# A minibinder against an ASCH domain-containing protein

Target, an ASCH domain-containing protein from Pontibacter: MTKAETEIIDHLHFHEKYLELVQQRRKTSTVRLGYVLPNAIQLPLVFGDMPLPEKAQIEKLDFTKSFSDLTEADALTDGFESLETLRADLKVFYPDITAEDRCTIIYFKLLPA

Starting minibinder: SLEKVYKEWKKKFKEQVTKEQIEELIKIVKEEGINEFNLQLLKFGVSSALLKEILTFIKKNEIEDLIEILEKVRKAMNQ

Every structure and binding outcome described here is predicted by computation rather than measured.

## 1. Glu3 to Lys

Binder Glu3, in helix 1, has no lasting contact with the target. The swap to Lys is predicted to be harmless, and the starting design remains the parent, the best design so far. Lys3 finds no partner either, which probably explains why reversing the charge matters so little.

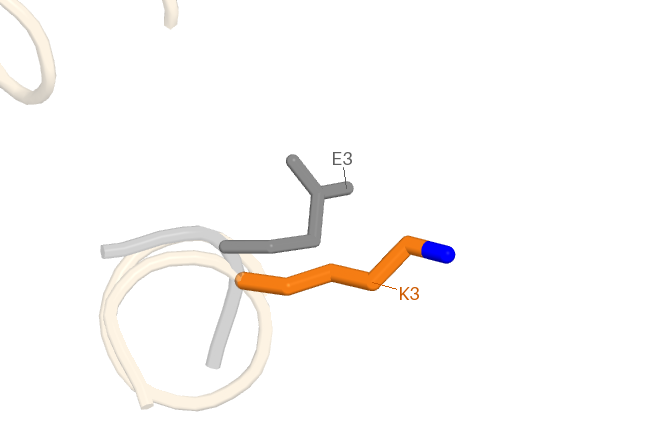
Glu3 to Lys, with no target residue near enough to draw; close-ups show the old side chain in gray, the new in orange and target residues in blue. In every panel, a dashed line is a polar contact in that particular model; the description keeps to bonds found in a majority of the models.

## 2. Leu42 to Phe

Binder Leu42, in helix 3, rests against target Leu37, Pro38 and Ile41. With Phe there, the design ranks far lower and is set aside. No reliable binding arrangement emerges, perhaps because the rigid ring cannot follow a surface that suits leucine.

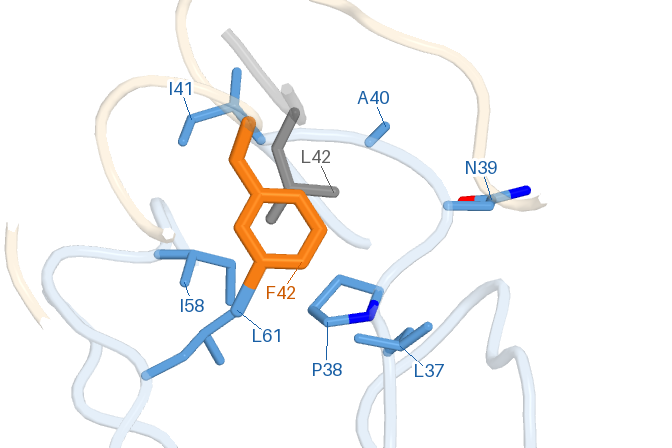
Leu42 to Phe, near target Leu37, Pro38 and Ile41.

## 3. Leu55 to Ile

In helix 4, binder Leu55 touches target Thr6 and Tyr35. The Ile variant ranks about level with the parent, which stays. Ile55 keeps those partners and reaches target Phe63, suggesting that an equally large hydrophobic group can serve despite different branching.

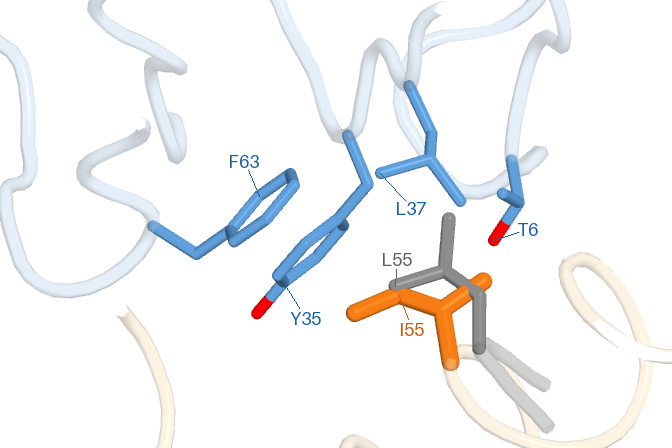
Leu55 to Ile, with target Thr6, Tyr35, Leu37 and Phe63.

## 4. Lys52 to Phe

Binder Lys52, also in helix 4, lies against target Ile8. The Phe variant ranks higher and becomes the parent. Its ring covers target Thr6 and Ile8, while binder Leu39 gains contact with target Leu61, and binder Leu51 with target Ile8. In this setting, a broad nonpolar face may help seat the helix on the target strand.

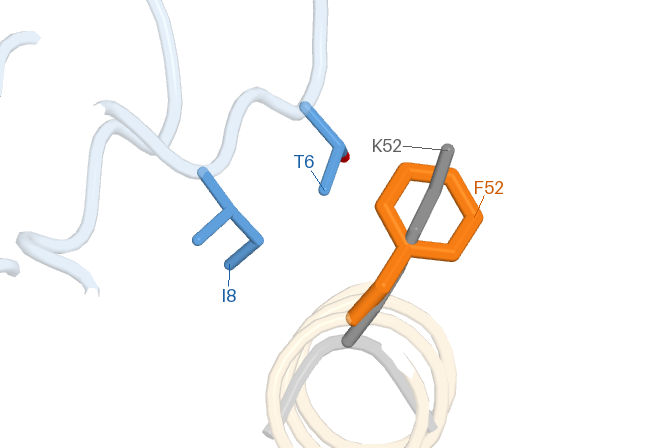
Lys52 to Phe, beside target Thr6 and Ile8.

## 5. Leu42 to Phe

In the new parent, binder Leu42 meets target Leu37, Pro38, Ala40 and Ile41. Phe is again predicted to be very harmful, so Leu stays. The complex cannot be modelled with confidence, suggesting that Phe52 does not offset a poor local fit.

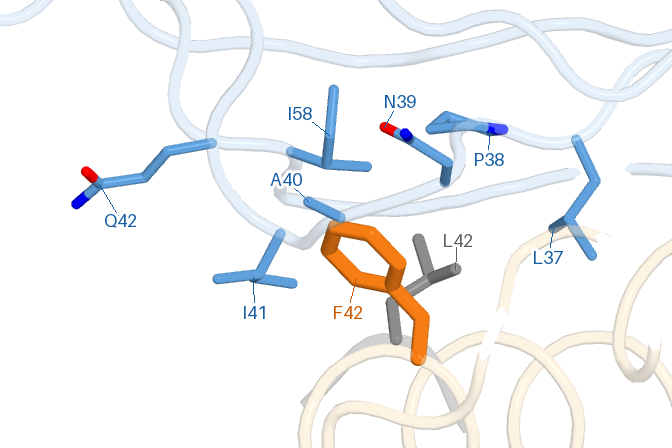
Leu42 to Phe, overlaid on the parent's pose near target Leu37, Pro38, Ala40 and Ile41.

## 6. Leu51 to Phe

Binder Leu51, in helix 4, contacts target Ile8, Leu37 and Asn39. The Phe variant ranks far lower and is dropped. Its placement on the target is uncertain; a flat ring plausibly has the wrong shape for this spot.

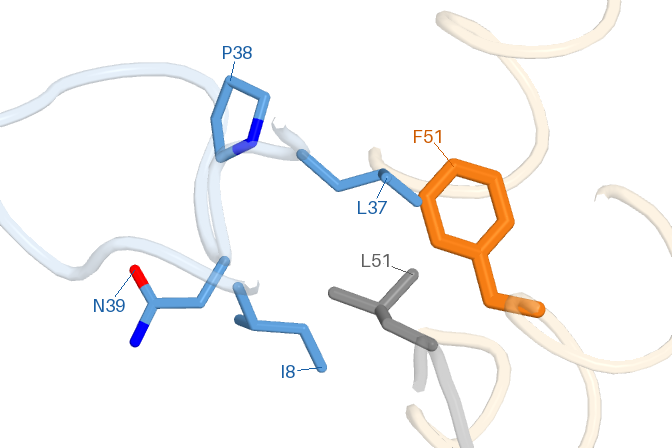
Leu51 to Phe, among target Ile8, Leu37, Pro38 and Asn39.

## 7. Leu42 to Met

This trial puts Met where binder Leu42 touches target Leu37, Pro38, Ala40 and Ile41. The variant is predicted to bind much more weakly and is not kept. It has no dependable docked position. Since Met is also nonpolar and similar in size, leucine's branched shape seems to matter.

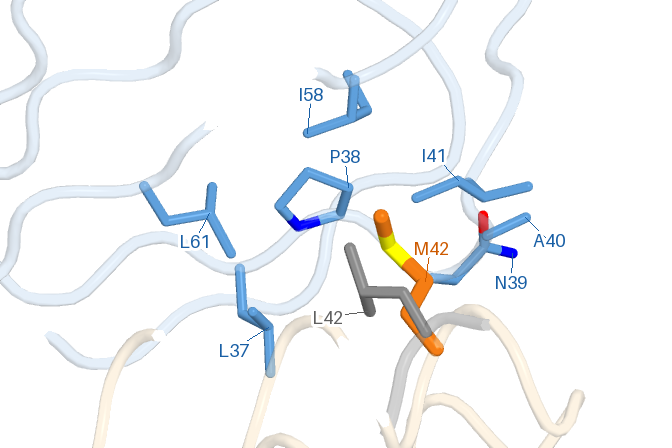
Leu42 to Met, overlaid on the parent's pose beside target Leu37, Pro38, Ala40 and Ile41.

## 8. Lys43 to Tyr

Binder Lys43, in helix 3, leans on target Ile41. With Tyr, the design ranks far lower, and Lys is retained. No convincing complex forms in the prediction. Lysine's flexible hydrocarbon stem, its positive charge, or both may be needed.

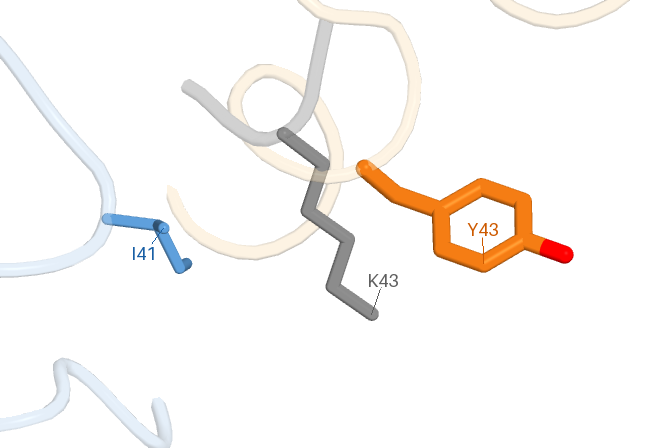
Lys43 to Tyr, overlaid on the parent's pose next to target Ile41.

## 9. Leu51 to Met

Met replaces binder Leu51 against target Ile8, Leu37 and Asn39. The swap is predicted to be harmful, and the parent stands. Met51 touches only target Leu37. Binder Leu39 trades target Leu61 for Lys60, and binder Ser48 gains target Ile8, but binder Leu42 and Leu55 lose target Leu37 and Thr6, respectively. Leucine's shape probably helps hold its neighbours in register.

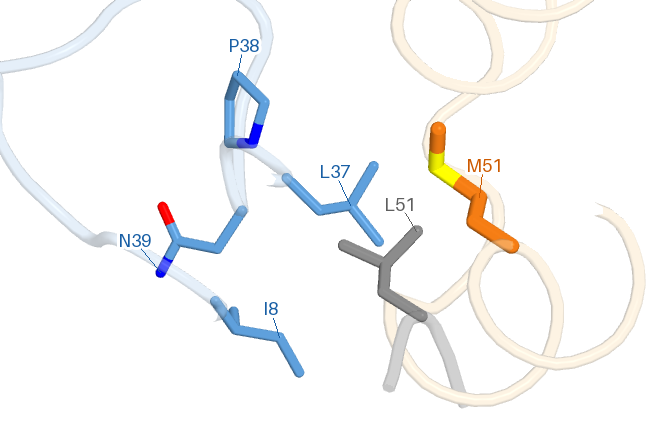
Leu51 to Met, with target Ile8, Leu37, Pro38 and Asn39.

## 10. Leu55 to Val

Binder Leu55 now spans target Thr6, Tyr35, Leu37 and Phe63. The Val variant ranks far lower and is discarded. Val55 misses the aromatic partners, while binder Leu39, Leu42 and Leu51 lose target Leu61, Leu37 and Ile8, respectively. Because Ile is tolerated in trial 3, insufficient reach is a likelier cause than branching.

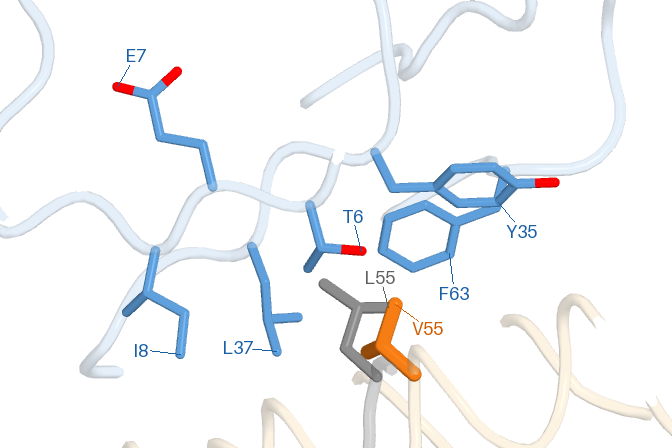
Leu55 to Val, facing target Thr6, Tyr35, Leu37 and Phe63.

## 11. Leu42 to Lys

Lys takes the place of binder Leu42 on target Leu37, Pro38, Ala40 and Ile41. Predicted binding is far weaker, leaving the parent unchanged. No trustworthy placement is found. Besides losing leucine's shape, the swap probably brings a charge onto a nonpolar patch.

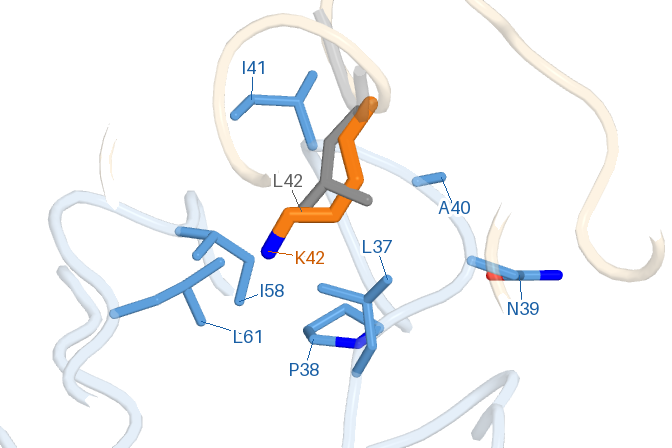
Leu42 to Lys, overlaid on the parent's pose by target Leu37, Pro38, Ala40 and Ile41.

## 12. Asn61 to Gly

Binder Asn61 sits in a loop and makes no persistent target contact. The Gly variant ranks higher and is carried forward. Gly61 has no steady partner either, so contacts do not explain the gain. Glycine's backbone freedom might ease the turn.

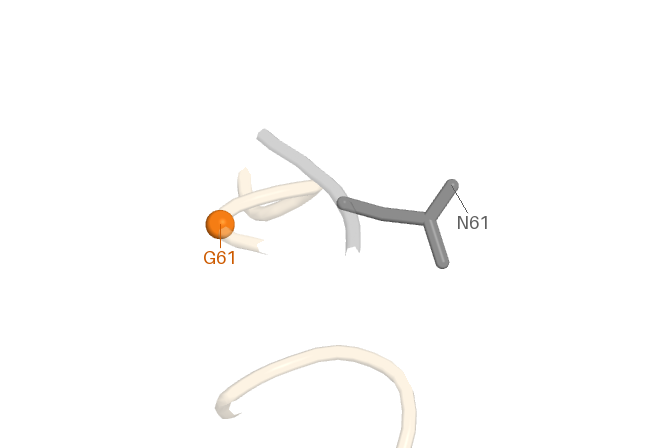
Asn61 to Gly, with no target residue close enough to show.

## 13. Asn35 to Asp

Binder Asn35, in helix 3, lies against target Leu61 and Asp62, hydrogen bonding to Asp62 and to the backbone of target Leu61 and Phe63. Asp is predicted to be very harmful and is rejected. The binding arrangement becomes uncertain. This parent apparently cannot absorb losing a hydrogen-bond donor and gaining a negative charge beside target Asp62.

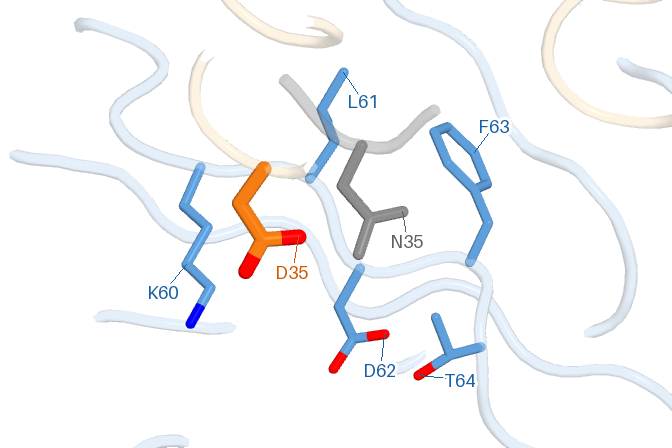
Asn35 to Asp, near target Leu61, Asp62 and Phe63.

## 14. Lys43 to Asp

Binder Lys43, still touching target Ile41, becomes Asp. The design ranks far lower, so Lys stays. As with Tyr, the prediction yields no reliable complex. Both replacements lack a long flexible stem and a positive charge, and either loss could be responsible.

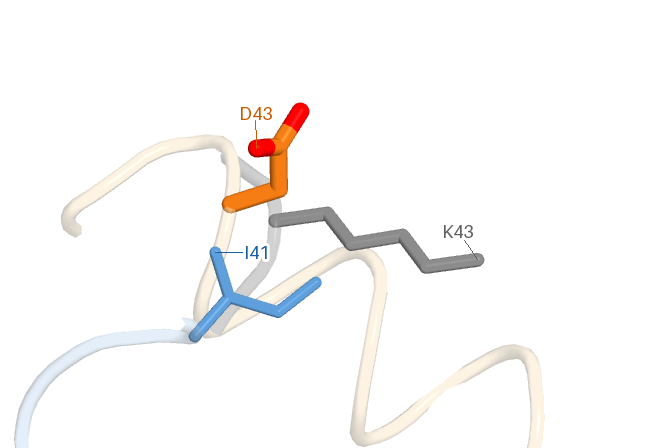
Lys43 to Asp, beside target Ile41.

## 15. Asn38 to Ser

Binder Asn38, in helix 3, contacts target Leu37 and Phe63. With Ser, the design ranks far higher and becomes the parent. Ser38 only grazes target Leu37, Leu61 and Phe63. Binder Leu55 gains target Leu37, while binder Leu39 and Leu51 lose target Leu61 and Ile8, respectively. The smaller residue may relieve crowding or avoid burying a polar amide against nonpolar groups.

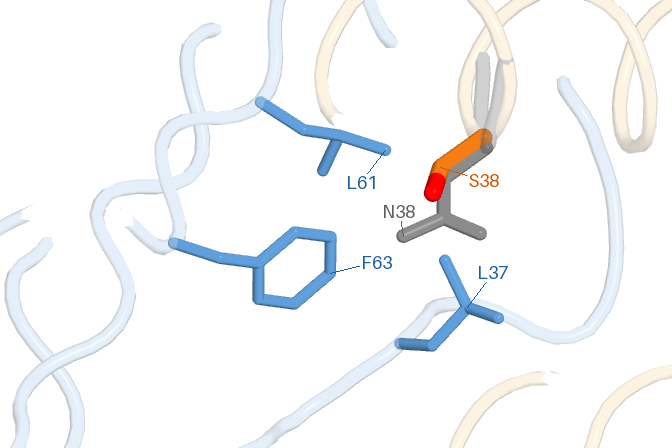
Asn38 to Ser, with target Leu37, Leu61 and Phe63.

## 16. Asn35 to Asp

Binder Asn35 still hydrogen bonds to target Asp62 and the neighbouring backbone. This time Asp is predicted to be harmless, though it is not adopted. Asp35 touches target Leu61 and Asp62, despite the latter's like charge, and keeps only the hydrogen bond to the target Phe63 backbone. Ser38, the sole difference from trial 13, seems to make the interface more forgiving.

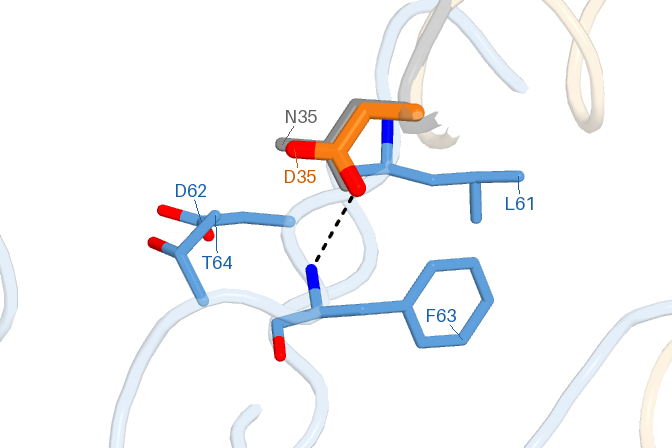
Asn35 to Asp, alongside target Leu61, Asp62, Phe63 and Thr64.

## 17. Phe52 to Lys

Binder Phe52, covering target Thr6 and Ile8, reverts to Lys. The variant ranks about the same, and the parent keeps Phe. Lys52 touches only target Ile8, while binder Lys59 picks up target Thr6. The ring appears less important with Ser38 and Gly61 present.

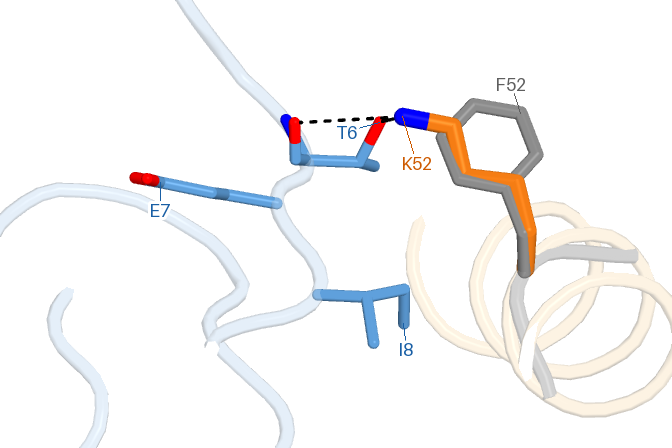
Phe52 to Lys, near target Thr6, Glu7 and Ile8.

## 18. Ile69 to Val

Binder Ile69, in helix 5, has no stable target contact. Val is predicted to be harmless but is not carried forward. It also stays off the interface, which likely explains the tolerance, although binder Lys59 gains contact with target Thr6.

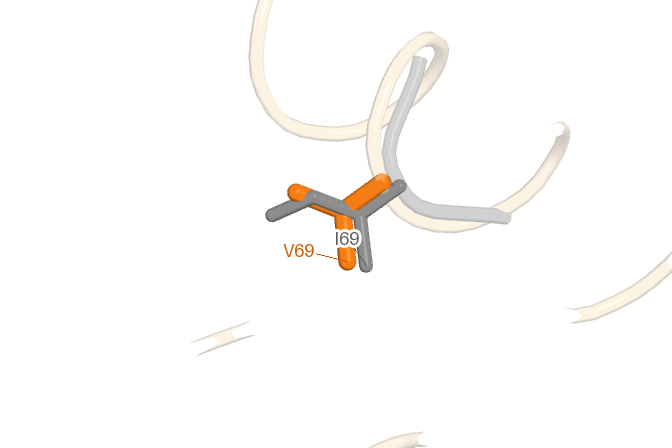
Ile69 to Val, with no target residue within drawing range.

## The final design and what the target favors

The best design carries Lys52 to Phe, Asn61 to Gly and Asn38 to Ser. It ranks far higher than the start, and its interface is predicted with confidence.

Final sequence: SLEKVYKEWKKKFKEQVTKEQIEELIKIVKEEGINEFSLQLLKFGVSSALLFEILTFIKKGEIEDLIEILEKVRKAMNQ

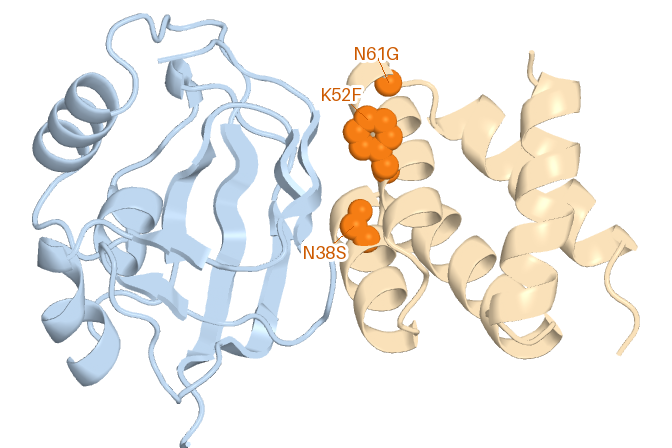
The final complex, with the target pale blue, the binder pale orange and side chains that differ from the start as orange spheres.

The predictions favor a closely fitted, largely nonpolar face on binder helices 3 and 4. They favor Leu42 against target Leu37, Pro38, Ala40, Ile41 and Ile58, and binder Leu51 against target Leu37 and Asn39. Binder position 55 needs the reach of Leu or Ile to meet target Tyr35 and Phe63, and Lys is preferred at 43, over target Ile41. Binder Leu39 touches target Ile58 and Glu59, and binder Ile58 and Lys59 touch target Tyr35, but alternatives there are untested.

Elsewhere on the binder, the predictions favor a small Ser at 38 and Gly in the loop at 61. Hydrogen-bonding Asn35 and aromatic Phe52 help in earlier parents, but each tolerates the swap tried in the final one. The binder swaps predicted to be worth avoiding are Phe, Met or Lys at 42, Phe or Met at 51, Tyr or Asp at 43, and Val at 55.